Target: DUF7674 domain-containing protein from Sphingobacteriaceae.

Target sequence: MNKINQDEIPDIISAEIPEIKREISELSRENLAGALQVVVSYIRDRITVHEIAKVIYSISLVGWIYNCGNERVKDLIENLFVRSFNGMRKLCSQYEWGLIEKRIPIKLLTVYTKQQY

Starting nanobody, numbered sequentially along the chain: QVQLQESGGGLVQAGDSLRLSCAASGRTSSIYEMGWFRQAPGKEREFVAGIEWSDGSTHYADFVKGRFTISRDNVKNTVYLQMNSLKPEDTAVYYCAAEVLFPRGSVPIPDFYWGQGTQVTVSS

In silico complex, binder last:
């Protein structure tokens, strides 16, 4: 698995989700927690307008970042991004959440289910 | 682009063993991880075991406690779940899943495929 540096992550997010590029660019490059919060807000906005494909893509991107990131990156994603899944779920119909859940990266889904005990 | 076919489920008694298989077909060269989840009636789907395709590294849920072993056959593009010392609590539909990397934008983004599931029933 190729590793990525934490300071590359804002550029990766901006390249893959251009709609939030400006908001990401306003953060310091070390502020990964802030960048993840921007992604969470973007996902919530996409859910409210029923753009489920964009939601799935954004979650898949964070899953890739999780796989390639160091322990610090993994901790932030688990404790910030995955912790936000319940908030996303509440905005979805049962049908919409079913579509999203089937596409959650395996390692993120594993974390999420452990958090629900 | 990837099709998953589970097999090997059935009805067994507590203490018995069972071996599940999941054969992948289609664009299998892009598979990066495969694994097993299970879902009992009225419960949420839960992770069981996973194996990374590149180096064969394995991961297990805590409830497995060494009773289950995931393995692979690279030639057949197949993963196996050997389930020993089965308990009634292991009764569930077992789903195979594959994580596949496709180039999209500037990075390879994972995509996911699920099998139809195979029933495992463990009677006391």
């Amino acid at each position: 698995m190729n590793k990525i540096n934490q300071d590359e992550i804002p550029d990766i997010i901006s390249a893959e989700i251009p709609e939030i590029k400006r908001e990401i660019s306003e953060l310091s490059r070390e502020n990964l927690a802030g960048a993840l919060q921007v992604v969470v807000s973007y996902i919530r906005d996409r859910i409210t307008v029923h753009e489920i494909a964009k939601v799935i893509y954004s979650i898949s991107l964070v899953g890739w970042i999780y796989n390639c990131g160091n322990e610090r990156v993994k901790d932030l994603i688990e404790n910030l991004f995955v912790r936000s899944f319940n908030g996303m779920r509440k905005l979805c119909s049962q049908y919409e959440w079913g579509l999203i859940e089937k596409r959650i990266p395996i390692k993120l889904l594993t974390v999420y289910t452990k958090q629900q005990y | 682009q990837v099709q998953l076919q589970e097999s090997g489920g059935g009805l067994v008694q507590a203490g018995d063993s069972l071996r599940l298989s999941c054969a992948a077909s289609g664009r299998t060269s892009s598979i990066y991880e495969m694994g097993w989840f299970r879902q009992a009636p009225g419960k949420e789907r839960e992770f069981v075991a996973g194996i990374e395709w590149s180096d064969g590294s394995t991961h297990y849920a805590d409830f497995v406690k060494g009773r289950f072993t995931i393995s692979r056959d690279n030639v057949k593009n197949t993963v196996y779940l050997q389930m020993n010392s089965l308990k009634p609590e292991d009764t569930a539909v077992y789903y195979c899943a594959a994580e596949v990397l496709f180039p999209r934008g500037s990075v390879p983004i994972p995509d996911f495929y699920w099998g139809q599931g195979t029933q495992v029933t463990v009677s006391s």

All structures and changes in binding described here are computational predictions, and none has been confirmed by measurement.

## Round 1: positions 106 and 108

With arginine in place of Ser106 and glutamine in place of Pro108, both in CDR3, the nanobody is predicted to bind more strongly than the starting design. Position 106 trades hydrogen bonds to target Glu16 for packing against target Ile12. Pro108 packs and hydrogen-bonds with target Trp64, which Gln108 only grazes. These contacts do not explain the gain. The variant becomes the template, the design on which further edits are made.

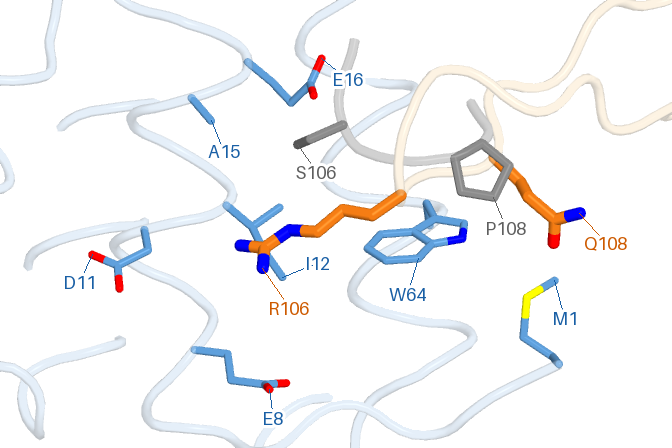
Arginine in place of Ser106 and glutamine in place of Pro108 (old side chains gray, new orange), near target Ile12, Glu16 and Trp64 (blue). These views use one predicted model apiece and draw its polar contacts as dashes; a bond that most other predictions lack is treated as absent in the text.

## Round 2: position 32

Histidine in place of Tyr32, in CDR1, has no clear predicted effect. Tyrosine lies against target Met1 and Asn67 and hydrogen-bonds to the latter, whereas histidine only brushes target Asn67 and Lys107. The tyrosine contacts appear dispensable, but the template stays unchanged.

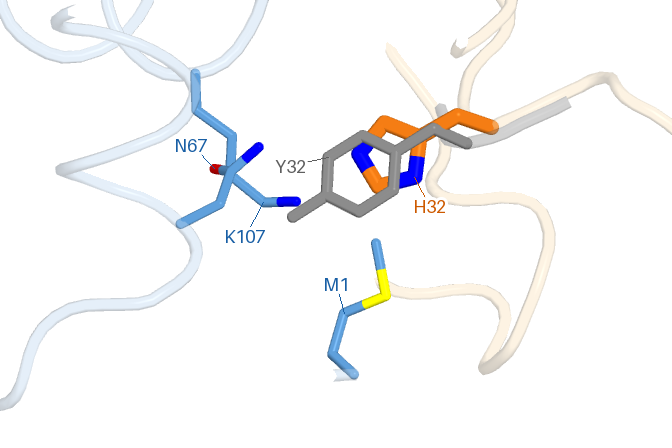
Histidine in place of Tyr32, near target Met1, Asn67 and Lys107.

## Round 3: positions 101 and 106

Lysine in place of Leu101 and asparagine in place of Arg106, both in CDR3, are predicted to destabilize the complex greatly. The old residues rest on target Met1 and Ile12, respectively. The variant cannot be placed reliably, so loss of this nonpolar packing is only a possible cause. Neither edit is kept.

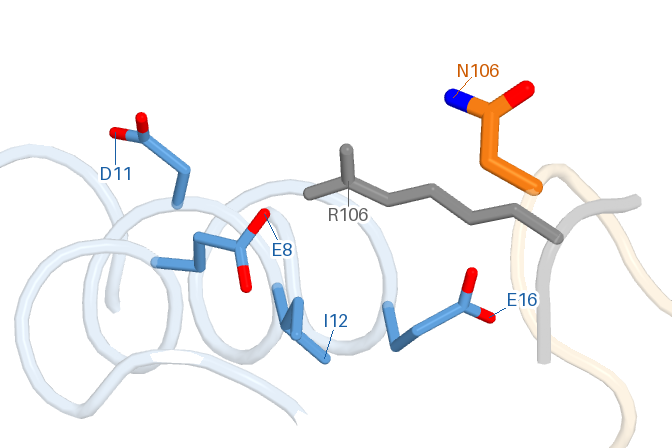
Asparagine in place of Arg106, near target Glu8, Asp11, Ile12 and Glu16.

## Round 4: positions 32 and 102

With phenylalanine in place of Tyr32 and glutamate in place of Phe102, predicted binding is stronger than the template's. Phe32 gives up the hydrogen bond to target Asn67 but packs against target Met1, Asn67 and now Lys107, while binder Gln108 settles onto target Trp64. Position 102, in CDR3, makes no lasting contact before or after. Neither edit can be credited alone, and both enter the template.

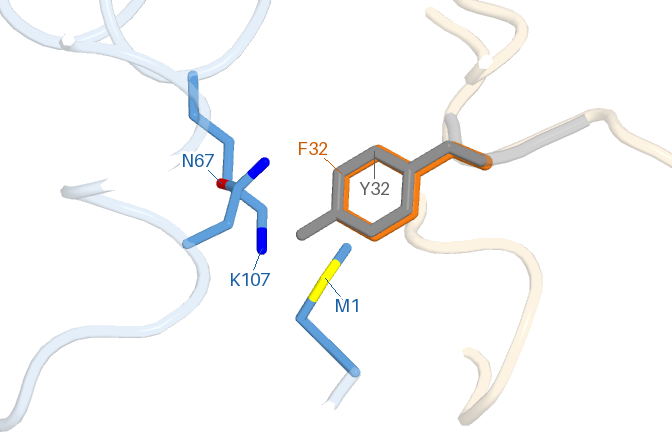
Phenylalanine in place of Tyr32, near target Met1, Asn67 and Lys107.

## Round 5: positions 32 and 112

Tyrosine in place of Phe32 and asparagine in place of Phe112 are together computed to be about neutral. Position 32 retains only its contact with target Met1. Position 112, in CDR3, exchanges packing against target Arg103 for a hydrogen bond to the backbone of target Ile104. Gains and losses may cancel, and the template stands.

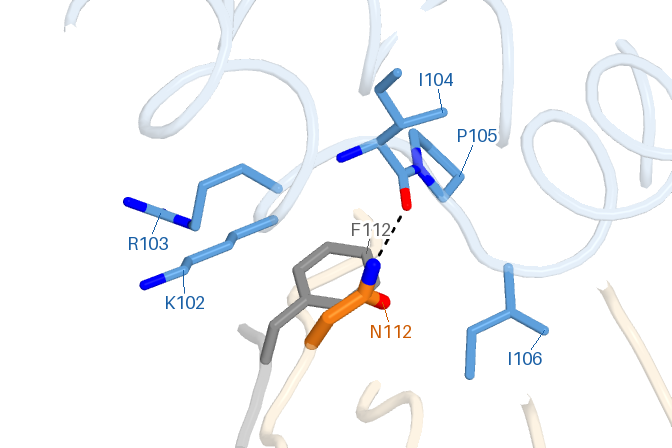
Asparagine in place of Phe112, near target Arg103, Ile104 and Pro105.

## Round 6: positions 108 and 112

Histidine in place of Gln108 and tryptophan in place of Phe112 strongly destabilize the modelled complex. In the template, these positions touch target Trp64 and Arg103, respectively. No dependable binding mode emerges for the variant, which is dropped. Tryptophan may be too bulky here, although histidine could also be responsible.

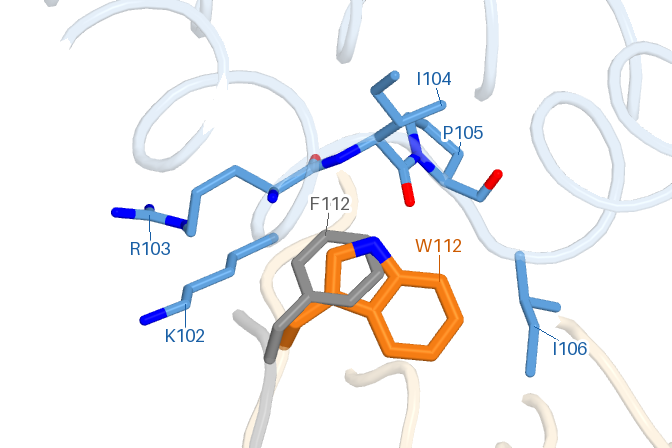
Tryptophan in place of Phe112, near target Arg103, Ile104 and Pro105.

## Round 7: positions 107 and 109

With arginine in place of both Val107 and Ile109, in CDR3, the nanobody is expected to bind far less strongly. Val107 contacts target Glu16 and Trp64, and Ile109 contacts target Tyr57 and Ser60. The variant's placement is uncertain, but long, charged side chains plausibly suit this partly aromatic surface poorly. Both edits are discarded.

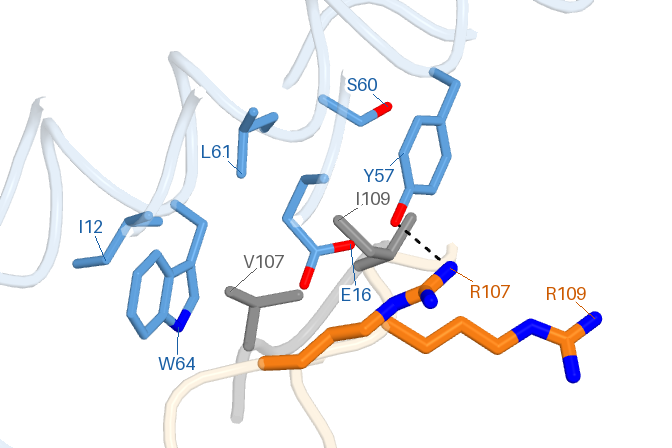
Arginine in place of Val107 and Ile109, near target Glu16, Tyr57, Ser60 and Trp64.

## Round 8: position 112

Valine in place of Phe112 is predicted to be highly favorable. The side chain's contact moves from target Arg103 to target Pro105. Binder Ala97 now meets target Ile106, and binder Pro110 gains a backbone hydrogen bond to target Ser60 and packing against target Trp64. The compact, nonpolar valine may let CDR3 seat more closely, outweighing losses that include a salt bridge between binder Arg106 and target Glu8. Val112 joins the template.

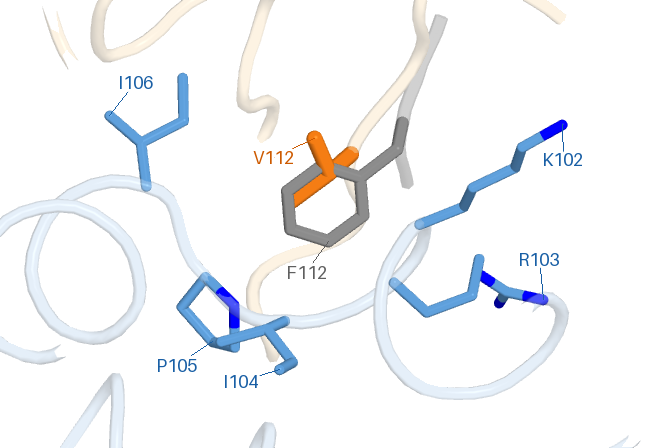
Valine in place of Phe112, near target Arg103, Pro105 and Ile106.

## Round 9: positions 110 and 111

Valine in place of Pro110 and serine in place of Asp111, both in CDR3, greatly destabilize the predicted complex. Val110 preserves the backbone hydrogen bond to target Ser60 but no longer packs against it, and Ser111 lacks the salt bridge to target Arg103. Losing proline's rigidity may loosen the loop, though the two effects cannot be separated. The template is retained.

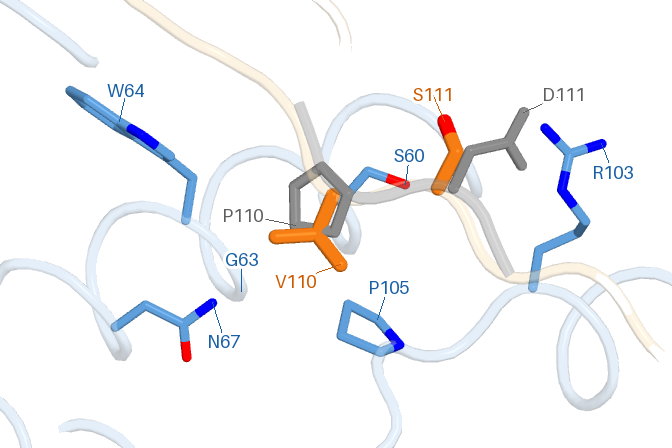
Valine in place of Pro110 and serine in place of Asp111, near target Ser60, Trp64 and Arg103.

## Round 10: positions 108 and 112

With serine in place of Gln108 and asparagine in place of Val112, computed binding is much weaker. Position 108 keeps its backbone hydrogen bond to target Trp64. Position 112 swaps packing against target Pro105 for a hydrogen bond to the backbone of target Ile104, while binder Ala97, Glu99 and Pro110 each lose a contact. The new bond apparently cannot compensate, and neither edit is kept.

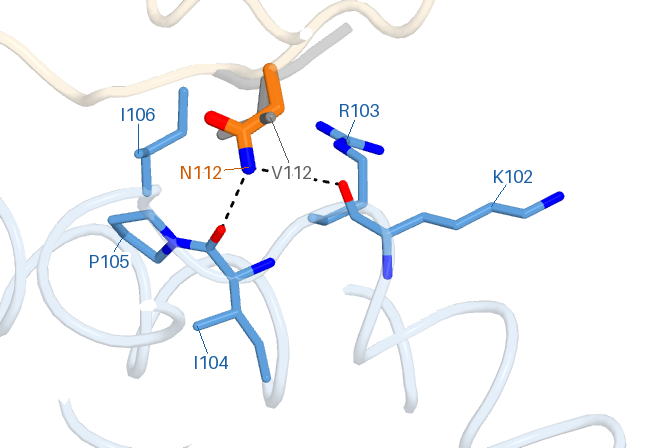
Asparagine in place of Val112, near target Ile104, Pro105 and Ile106.

## Round 11: position 99

Valine in place of Glu99, in CDR3, is predicted to be highly unfavorable. Glutamate lies along target Pro105 and Ile106 and hydrogen-bonds to the Ile106 backbone. A valine side chain cannot make that bond, which may be why no convincing complex is found. Glu99 stays.

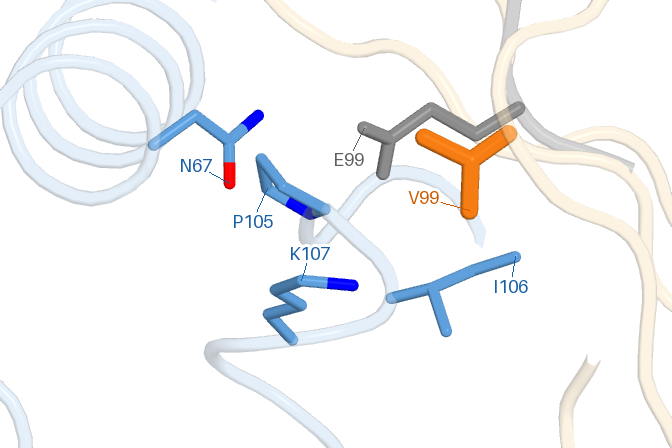
Valine in place of Glu99, overlaid on the template's pose, near target Pro105 and Ile106.

## Round 12: position 99

Tryptophan in place of Glu99 is computed to destabilize the complex severely. Its contacts cannot be assigned with confidence. A large nonpolar surface appears to be no substitute for a carboxylate that accepts a hydrogen bond from the target backbone, and the edit is dropped.

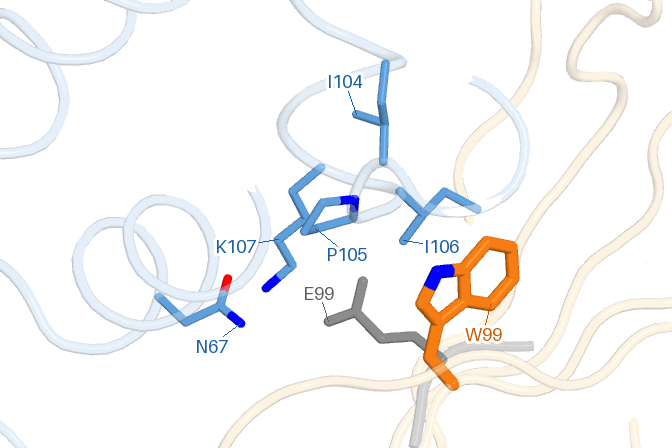
Tryptophan in place of Glu99, near target Pro105, Ile106 and Lys107.

## Round 13: positions 32 and 110

With asparagine in place of Phe32 and arginine in place of Pro110, predicted binding is far weaker. Asn32 loses target Met1 and scarcely reaches target Asn67. Arg110 keeps the backbone hydrogen bond but trades packing against target Ser60 and Trp64 for Asn67. Binder Ile109 and Val112 also part from target Leu61 and Pro105, suggesting a wider loss of nonpolar packing. The template stands.

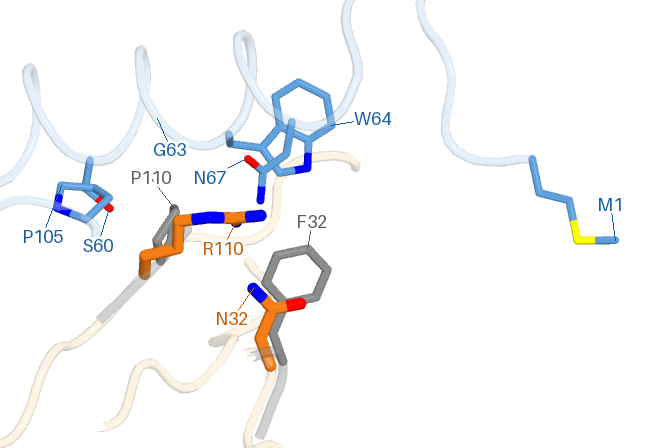
Arginine in place of Pro110 and asparagine in place of Phe32, near target Met1, Ser60, Trp64 and Asn67.

## Round 14: positions 111 and 112

Glutamine in place of Asp111 and tyrosine in place of Val112 are together highly unfavorable in the prediction. The old residues bridge to target Arg103 and pack against target Pro105, respectively, while the variant has no well-defined placement. A returning aromatic ring may undo valine's benefit, although glutamine's share is unknown. Neither edit is adopted.

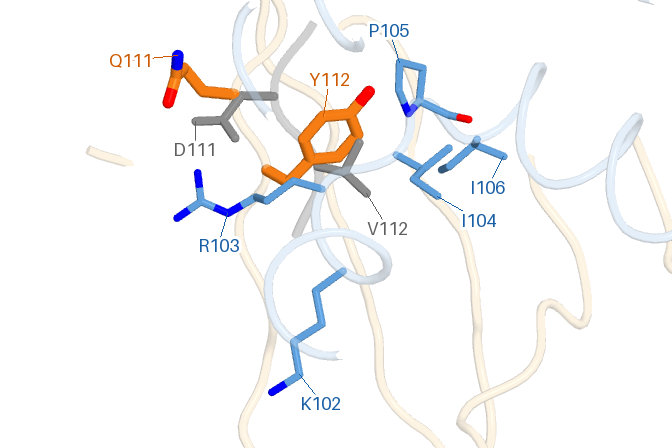
Tyrosine in place of Val112 and glutamine in place of Asp111, near target Arg103 and Pro105.

## Round 15: positions 97 and 104

Arginine in place of Ala97 and lysine in place of Arg104, both in CDR3, greatly destabilize the modelled complex. Arg97 still touches target Ile106 and adds a hydrogen bond to the backbone of target Ile104, but the nanobody shifts. Binder Lys104 keeps neither arginine's salt bridge to target Glu16 nor its hydrogen bond and packing with target Tyr57. Those losses or crowding at position 97 could be responsible, and both edits are discarded.

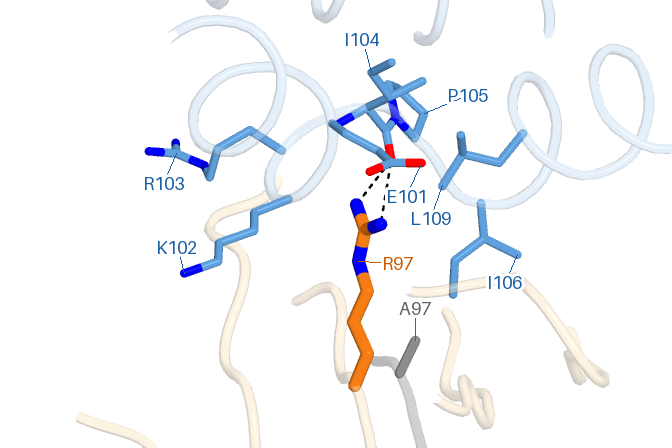
Arginine in place of Ala97, near target Ile104, Ile106 and Leu109.

## Round 16: position 112

With aspartate in place of Val112, the nanobody is expected to bind far less strongly. No reliable arrangement is found, but a charge would probably be costly to bury where valine meets target Pro105. Val112 stays.

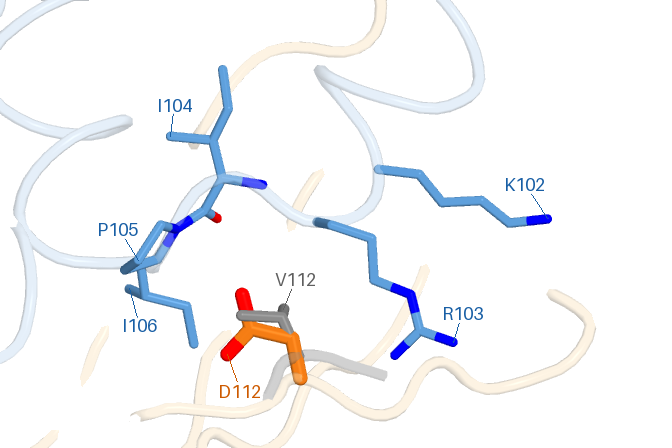
Aspartate in place of Val112, near target Ile104, Pro105 and Ile106.

## Round 17: position 111

Glutamate in place of Asp111 has essentially no predicted effect. The salt bridge to target Arg103 disappears, as does the hydrogen bond between binder Pro110 and target Ser60. Neither therefore seems essential, at least while position 111 remains acidic. The template keeps aspartate.

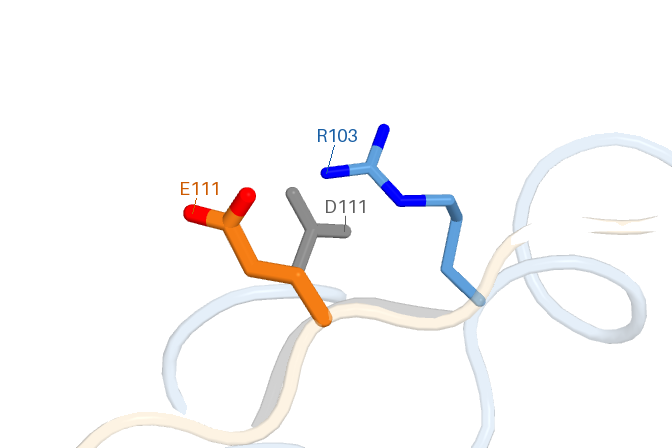
Glutamate in place of Asp111, near target Arg103.

## Round 18: positions 32 and 112

Serine in place of Phe32 and leucine in place of Val112 leave predicted stability about unchanged. Ser32 loses contact with target Met1 and Asn67. The nanobody repositions, with Leu112 packing against target Lys102 and Ile106 and forming backbone hydrogen bonds to Lys102. These gains may offset the losses, and the template is retained.

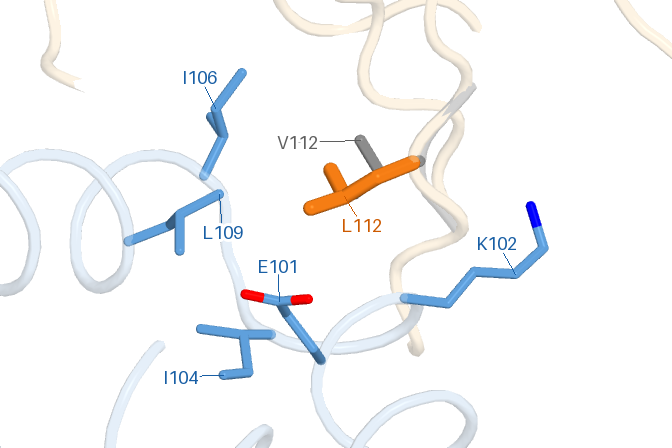
Leucine in place of Val112, with the template overlaid on the new pose, near target Lys102 and Ile106.

## Final design and target preferences

The best design is the round 8 variant: QVQLQESGGGLVQAGDSLRLSCAASGRTSSIFEMGWFRQAPGKEREFVAGIEWSDGSTHYADFVKGRFTISRDNVKNTVYLQMNSLKPEDTAVYYCAAEVLEPRGRVQIPDVYWGQGTQVTVSS

It carries Phe32, Glu102, Arg106, Gln108 and Val112, and is predicted to bind far more strongly than the starting nanobody, with a confidently modelled interface.

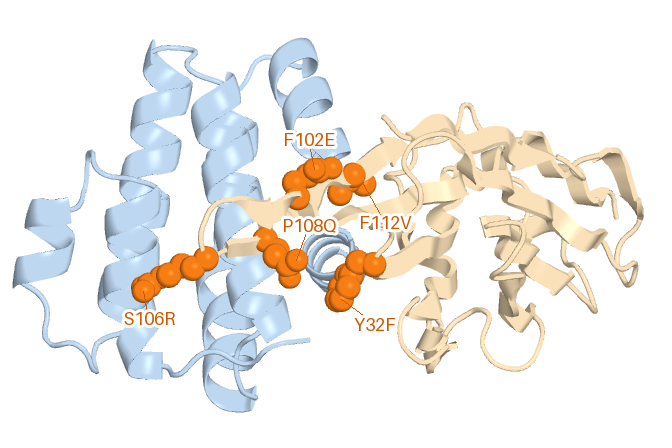
The final complex, with the target pale blue, the nanobody pale orange and side chains that differ from the start as orange spheres.

The predictions favor a CDR3 that covers two target patches. At target Pro105 and Ile106, they favor a hydrogen-bonding glutamate at binder position 99 and a compact aliphatic residue at 112, where valine gives the only large gain traced to one edit. At target Glu16, Tyr57, Ser60, Leu61 and Trp64, they favor retaining binder Arg104 and the nonpolar Val107, Ile109 and Pro110, although these were changed only in paired edits. The unedited binder residues Phe37, Phe47 and Trp114 add framework packing, and Glu33, Glu44 and Glu52 add salt bridges.

Binder position 32 is comparatively tolerant, and 111 accepts either acidic residue. The predictions disfavor valine or tryptophan at 99 and aspartate or aromatic rings at 112. Less certainly, they also disfavor arginine at the nonpolar positions 97, 107, 109 and 110.